Target, the OBG-type G domain of the GTPase Obg from Mycoplasma mycoides subsp. mycoides SC: ADVGFVGLPNAGKSTLLRAISNSKPVVADYPFTTITPQLGVARTKNNDTFIVADLPGLIQGASLGKGLGHQFLKHIERCLVICHIIDASGNFGSEDIIKNYELIRNELKTYNLNLEKRAEIIVLNKMDLDEAQLNLLDEKIINYFKNKKVIQISGLKKENIDQLLFMIYEELK

Starting design, a 70-residue minibinder: MKNFIPTVELTKDEDGNYVLKTAFIDKKDGEEILVTTLTAPKERAERFLKRLKKRNPEIYKRQLEKLKKQ

Predicted structure:
Amino acid sequence: ADVGFVGLPNAGKSTLLRAISNSKPVVADYPFTTITPQLGVARTKNNDTFIVADLPGLIQGASLGKGLGHQFLKHIERCLVICHIIDASGNFGSEDIIKNYELIRNELKTYNLNLEKRAEIIVLNKMDLDEAQLNLLDEKIINYFKNKKVIQISGLKKENIDQLLFMIYEELK
Amino acid sequence: MKNFIPTVELTKDEDGNYVLKTAFIDKKDGEEILVTTLTAPKERAERFLKRLKKRNPEIYKRQLEKLKKQ
Repeated sequence: ADVGFVGLPNAGKSTLLRAISNSKPVVADYPFTTITPQLGVARTKNNDTFIVADLPGLIQGASLGKGLGHQFLKHIERCLVICHIIDASGNFGSEDIIKNYELIRNELKTYNLNLEKRAEIIVLNKMDLDEAQLNLLDEKIINYFKNKKVIQISGLKKENIDQLLFMIYEELK
Repeated sequence: MKNFIPTVELTKDEDGNYVLKTAFIDKKDGEEILVTTLTAPKERAERFLKRLKKRNPEIYKRQLEKLKKQ
């Protein structure tokens, strides 16, 4: 995988992965297991392609016994870019956005896979909701994220997805 | 001092849909950053303005004046 997607539950990661993936999940030959990494192919408007994956799923698969973890570890090592999906509509406003960002960043450090050192694109999702737009009017958001690569999207409404794919591809080059 | 000024613009497009734009203005060079533009039907735009009034009354007042001039 070229790009790993992370985010808290209900951040909209699955909806976004489905919206950008044009391929069936990779079916791996894993005896007696139901864990299959969700990999897909994304395509920019310029017909550039790259492989996307659910990073937590890859990390979970890497912990499998009987040598199966090696296959998942190879996918993790190839993820050059992390897309960090954040629900911008959080009930507690801008502080919830920053708190949720930091929770995932701290979790990435715990795996000892150098994931926290990878290039990061921060994806503020659910911008179709009024709460998300209102939360982003808080100066704390711009002060916290001003030096980071940030994009606002709606995975549900498929808004700004082409720009996201362009940003990802530019980071991969 | 604040380095960034939050802005909200609510306008109408050629098809009569409301277009909601939010951004921050960098005081140093006037650059718009963290820009979001979404199209919303009238009912959603009205709900947004009501909620904006509750959370950011100064921004709401300025935006209301702009809408009255349109």

The site lies mainly between target Leu124 and Gln152, a largely helical stretch with both hydrophobic and charged side chains. All structures and binding outcomes here come from computation, not from experiment. The starting design cannot be placed reliably on the target. Each step edits the parent sequence, meaning the best binder up to that point.

Step 1 makes R51V and L52W in the binder's first helix, where neither original residue has assignable contacts. In this model, the pair appears to leave the binder no better or worse at binding. The complex remains undefined, and the parent sequence is kept.

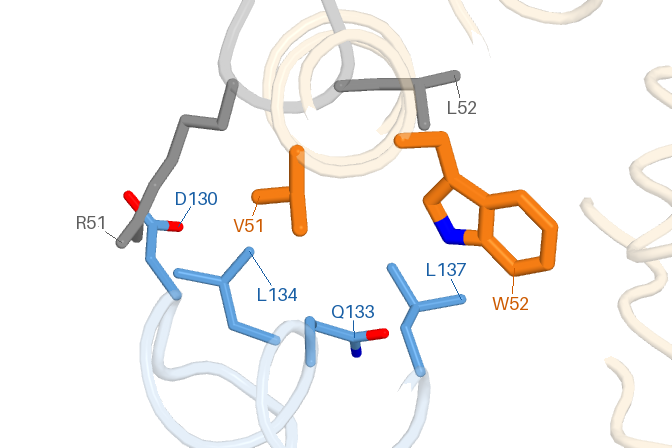
R51V and L52W near target Asp130, Gln133, Leu134 and Leu137, with the earlier binder overlaid on the new pose, old side chains in gray, new ones in orange and target residues in blue. Each close-up shows one of several predicted models, with close polar atoms joined by dashes; the text follows the consensus of the predictions, so the two can differ.

Step 2 makes F4Y and F24Q, replacing two strand phenylalanines in the still unplaced binder. The prediction is that the pair helps binding, and both edits enter the parent sequence. A pose emerges in which Tyr4 grazes target Ile142 and Gln24 has no stable partner. These sparse contacts do not explain the gain, and neither edit can be credited alone.

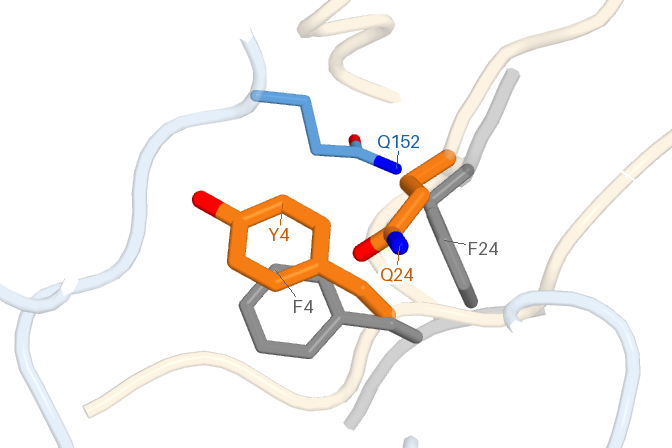
F4Y and F24Q with target Gln152, the earlier binder overlaid on the new pose.

Step 3 makes P6W and L34T. Binder Pro6 rests against target Leu137, and Leu34, in a loop, brushes target Gln152. For predicted binding, the pair is harmful and is dropped. The binder no longer has a reliable placement, perhaps because tryptophan is too bulky or because threonine offers too little hydrophobic surface.

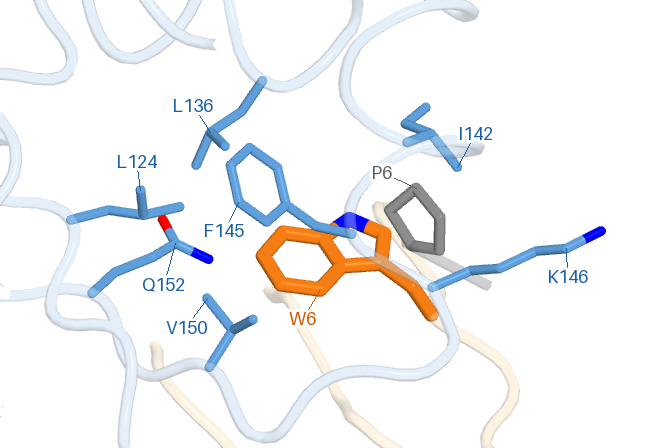
P6W with target residues including Leu136, Ile142 and Gln152, the earlier binder overlaid on the new pose.

Step 4 makes M1Y at the binder's N-terminus, where methionine has no lasting target contact. Modelled binding appears unchanged, so the parent sequence stands. Tyr1 is equally unengaged, which probably accounts for the indifference.

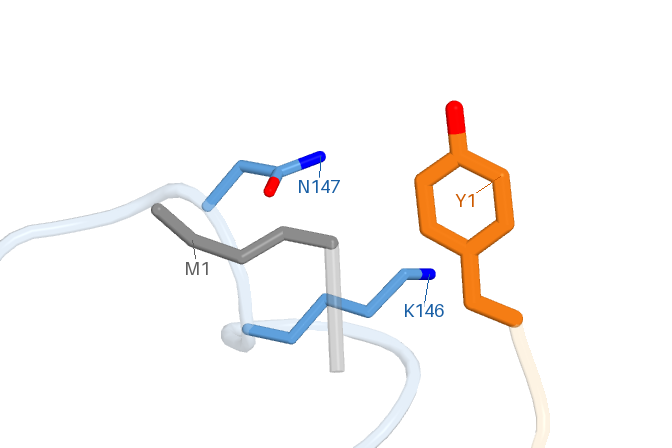
M1Y with target Lys146 and Asn147, the earlier binder overlaid on the new pose.

Step 5 makes T36N and N56Y. Binder Thr36, in the fourth strand, lightly contacts target Met127 and Gln133, while the loop residue Asn56 skims target Leu134 and Leu137. The pair seems to help predicted binding and is carried forward. Asn36 packs against both of its predecessor's partners, and its backbone hydrogen-bonds to target Gln133. Tyr56 lies against target Leu134, Leu137 and Asp138 and hydrogen-bonds to the backbone of Leu134 and Asp138. Closer packing at either position could underlie the gain.

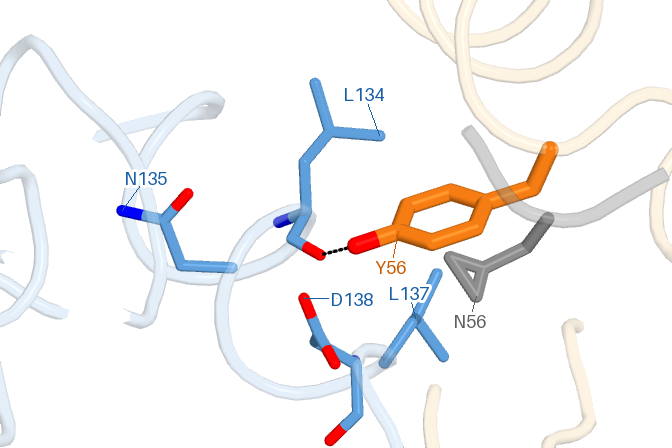
N56Y with target Leu134, Asn135, Leu137 and Asp138.

Step 6 makes Y4M in the first strand, where the tyrosine now sits against target Ile142 and Lys146. The edit is computed to harm binding and is discarded. Met4 holds neither contact, and binder Gln24 loses a hydrogen bond to the backbone of target Leu136. New contacts form elsewhere, but the ring probably seats this end of the binder better than a flexible chain does.

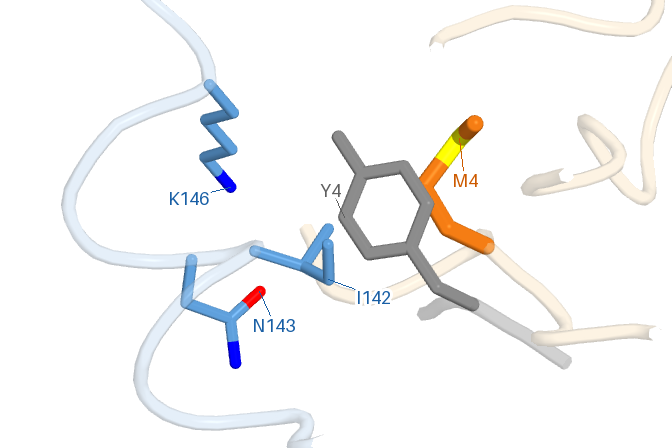
Y4M with target Ile142, Asn143 and Lys146.

Step 7 makes N36D, at the asparagine that contacts target Met127 and Gln133. In this model, the edit appears to leave the binder far worse at binding, and Asn36 is retained. No dependable pose remains. Because the two side chains are similar in shape, the likely cause is the loss of the amide donor or the added negative charge near target Asp128 and Asp130.

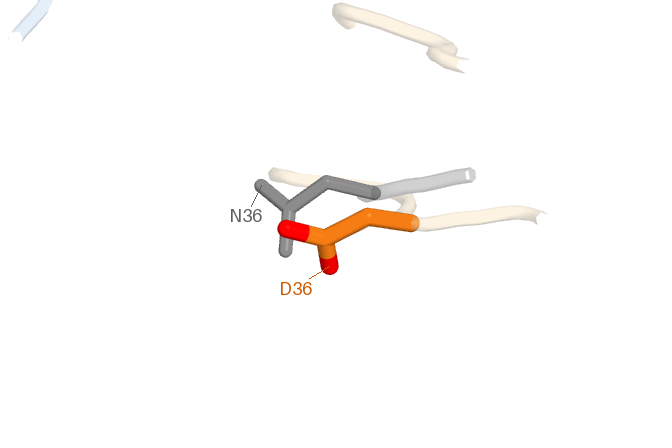
N36D, with the earlier binder overlaid on the new pose.

Step 8 makes V8F in the first strand, where valine touches target Leu137. The edit seems not to matter for predicted binding and is not adopted. Phe8 makes no persistent contact, which suggests that the valine's packing contributes little.

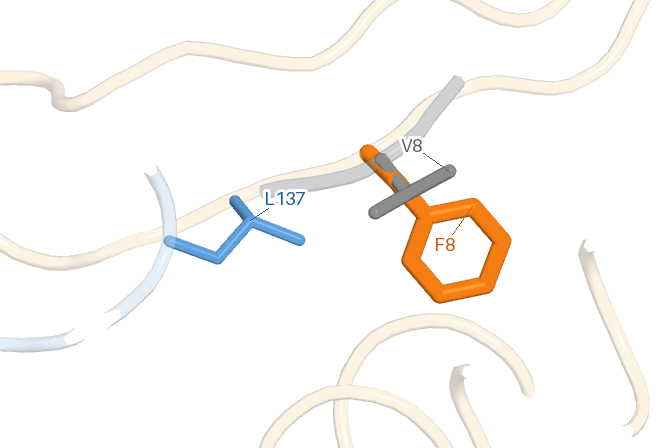
V8F with target Leu137.

Step 9 makes Q24M and Y56K. Binder Gln24 hydrogen-bonds to the backbone of target Leu136 and Leu137 and meets Ile142, while binder Tyr56 covers target Leu134, Leu137 and Asp138. For computed binding, the pair is inconsequential, and the parent sequence stays. Met24 lies along target Leu137, Asp138, Glu139 and Ile142, and Lys56 hydrogen-bonds to the backbone of target Leu137. Broader packing by methionine may offset the missing ring.

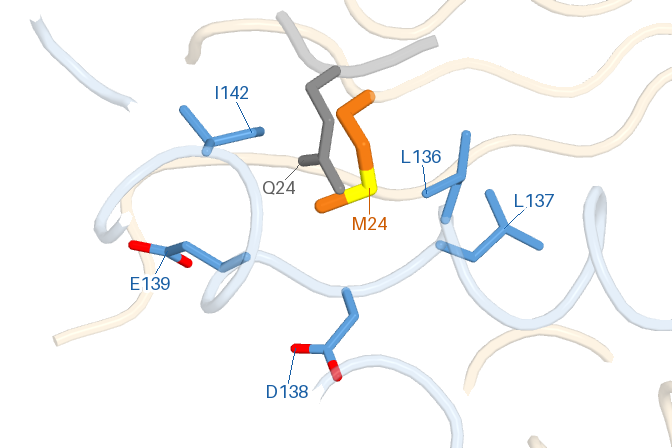
Q24M with target Leu136 through Glu139 and Ile142.

Step 10 makes R44N in the first helix. The arginine forms a salt bridge with target Asp130 and a hydrogen bond to the backbone of target Asp128. The modelled binder appears to bind about as well as before, and the edit is set aside. Asn44 is unengaged, but binder Arg47 takes up a salt bridge with target Asp130, so a neighboring positive charge can apparently substitute.

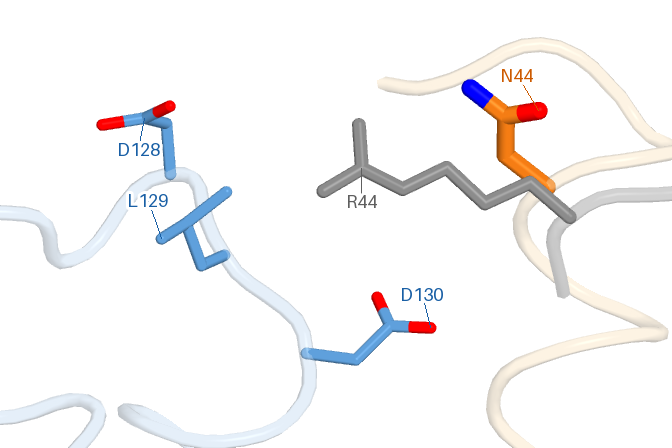
R44N with target Asp128, Leu129 and Asp130.

Step 11 makes R51K in the same helix, where arginine pairs with target Glu131 and leans on target Leu134. The edit seems to help predicted binding slightly and joins the parent sequence. Lys51 keeps both interactions and adds a salt bridge with target Asp130. The shorter side chain may place its charge better between the two carboxylates.

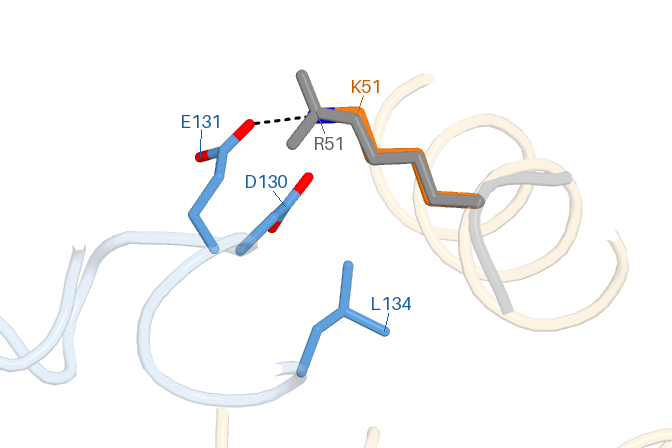
R51K with target Asp130, Glu131 and Leu134.

Step 12 makes Y56H, at the tyrosine spanning target Leu134, Leu137 and Asp138. The edit is predicted to be harmful to binding, so Tyr56 stays. His56 keeps the hydrogen bond to the backbone of target Leu134, but loses the packing on that residue and the hydrogen bond to target Asp138. The smaller ring probably cannot cover the whole patch.

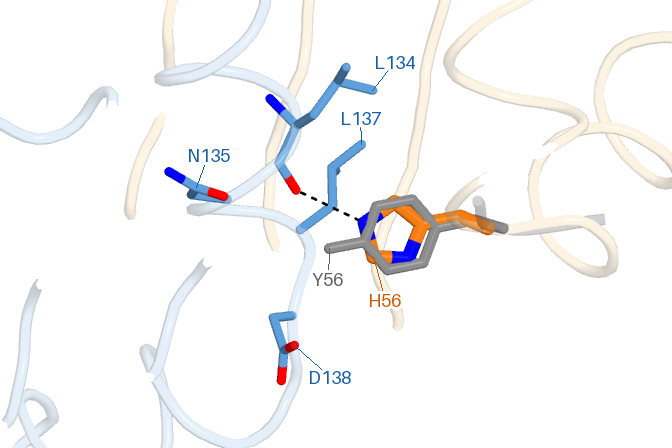
Y56H with target Leu134, Asn135, Leu137 and Asp138.

Step 13 makes I33Y in the third strand, where isoleucine contacts target Ile142. In this model, the edit appears to improve binding, and it is carried forward. Tyr33 has the same partner, while new hydrogen bonds link binder Thr22 to target Gln133 and binder Asn36 to the backbone of target Met127. The benefit may come from a subtle reseating of the strands.

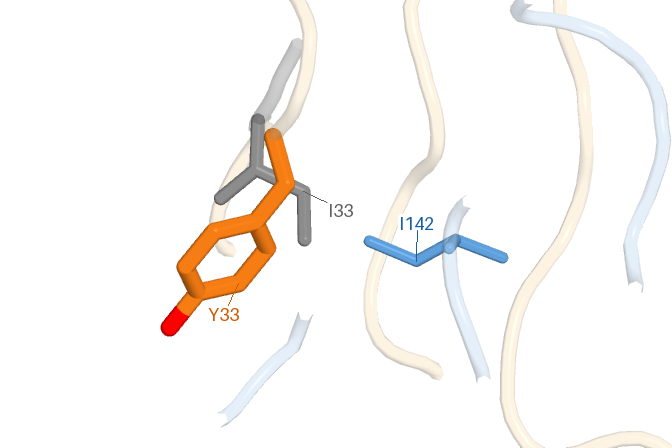
I33Y with target Ile142.

Step 14 makes L38Q and E58D. Binder Leu38, in the fourth strand, sits against target Asp128 and Gln133, whereas binder Glu58, in the second helix, has no stable contact. The pair seems to make no difference to computed binding and is not kept. Gln38 hydrogen-bonds to the backbone of target Met127, and Asp58 stays free. Salt bridges from binder Arg44 to target Asp130 and from binder Lys51 to target Glu131 disappear, possibly cancelling the hydrogen bonds gained here and elsewhere.

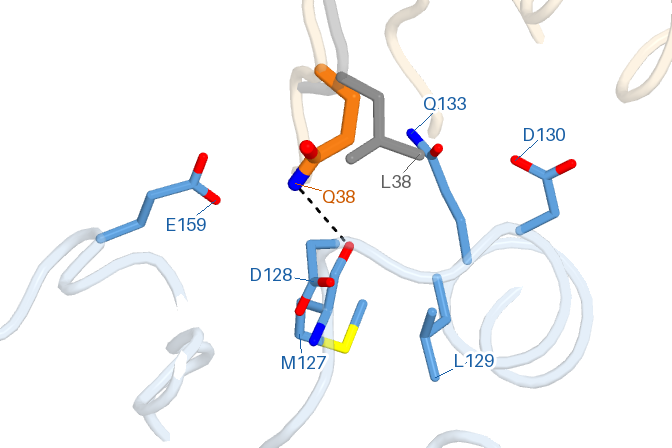
L38Q with target Met127, Asp128, Gln133 and Glu159.

Step 15 makes Y4V and Q24Y. Both original residues contact target Ile142, with Tyr4 also reaching target Lys146 and Gln24 the target backbone. For modelled binding, the pair is detrimental and is dropped. Tyr24 adds a hydrogen bond to the backbone of target Asp138, but Val4 only grazes target Ile142, and binder Thr22 releases target Gln133. Loss of the ring at position 4 is a plausible cause, as with Y4M, although Q24Y may contribute.

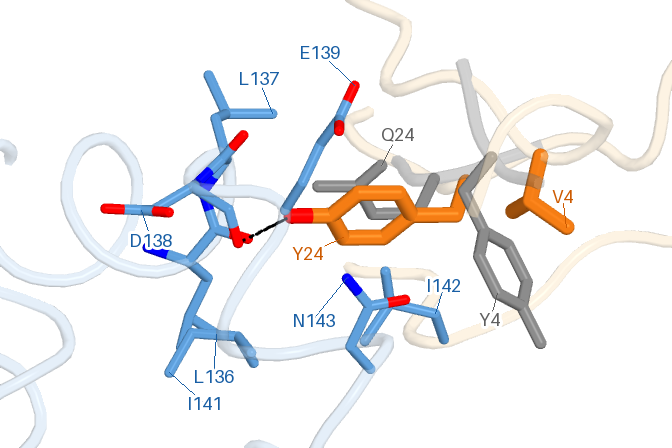
Y4V and Q24Y with target Leu136, Leu137, Asp138 and Ile142.

Step 16 makes L38Q and A40G in the fourth strand. Leu38 contacts target Asp128 and Gln133, and binder Ala40 has no consistent partner. The pair appears to leave the binder better at binding in the model, and both edits are adopted. Gln38 packs against target Asp128 and hydrogen-bonds to target Glu159 and the Met127 backbone, while binder Arg47 gains a salt bridge with target Asp130. Gly40 remains unengaged. Since L38Q brings no predicted gain alongside E58D, glycine may let the strand adjust, or E58D may mask a benefit. Neither edit is tested alone.

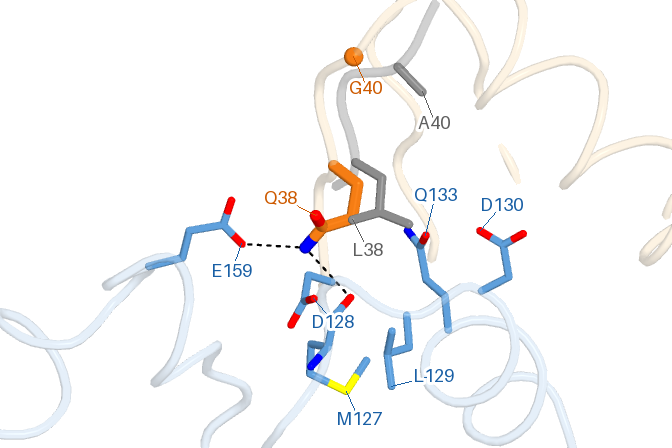
L38Q and A40G with target Met127, Asp128, Asp130 and Glu159.

Step 17 makes T22N and K51F. Binder Thr22, in the second strand, hydrogen-bonds to target Gln133 and touches Leu137, while binder Lys51 bridges target Asp130 and Glu131. The prediction is that the pair hurts binding greatly, and it is rejected. The binder shifts to a different pose, with Asn22 hydrogen-bonding to target Gln133 and Gln152, and Phe51 lying against target Asp130, Glu131 and Leu134. Trading salt bridges for a nonpolar ring is probably costly, but the two edits cannot be separated.

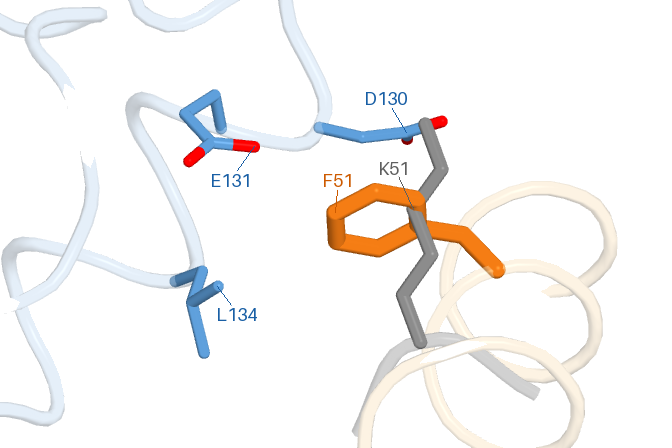
K51F with target Asp130, Glu131 and Leu134.

The best design comes from step 16 and carries F4Y, F24Q, I33Y, T36N, L38Q, A40G, R51K and N56Y. It has a confidently modelled interface and is predicted to bind far better than the starting design.

Final sequence: MKNYIPTVELTKDEDGNYVLKTAQIDKKDGEEYLVNTQTGPKERAERFLKKLKKRYPEIYKRQLEKLKKQ

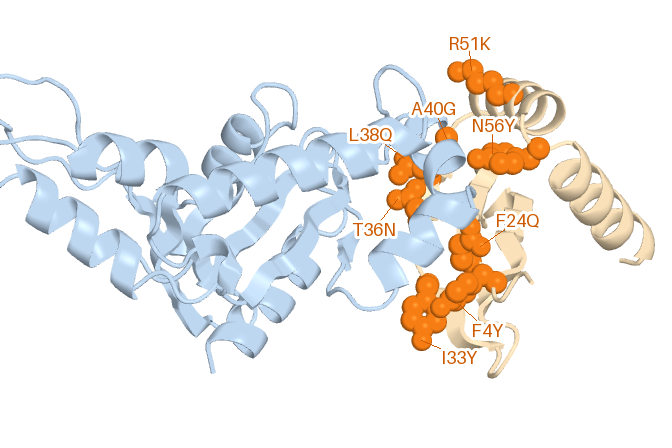
The final complex, with the target in pale blue, the binder in pale orange and side chains that differ from the start as orange spheres.

The predictions favor a binder that covers target Leu134, Leu137 and Ile142 while hydrogen-bonding to the nearby backbone. Tyrosine suits binder positions 4, 33 and 56, supported by nonpolar contacts from Pro6, Leu34, Phe48 and Leu52. Neutral polar side chains suit the strands, with Thr22 and Asn36 facing target Gln133, Gln24 reaching the backbone of target Leu136 and Leu137, and Gln38, accompanied by Gly40, reaching target Met127 and Glu159. Target Asp130 and Glu131 favor positive charge on the binder's first helix, where lysine is slightly preferred to arginine at position 51.

The predictions disfavor aspartate at binder position 36 most clearly, and also methionine at 4 and histidine at 56. P6W with L34T, Y4V with Q24Y, and especially T22N with K51F are disfavored as pairs. Binder positions 1, 8 and 44 tolerate the substitutions tried, with no expected gain in binding.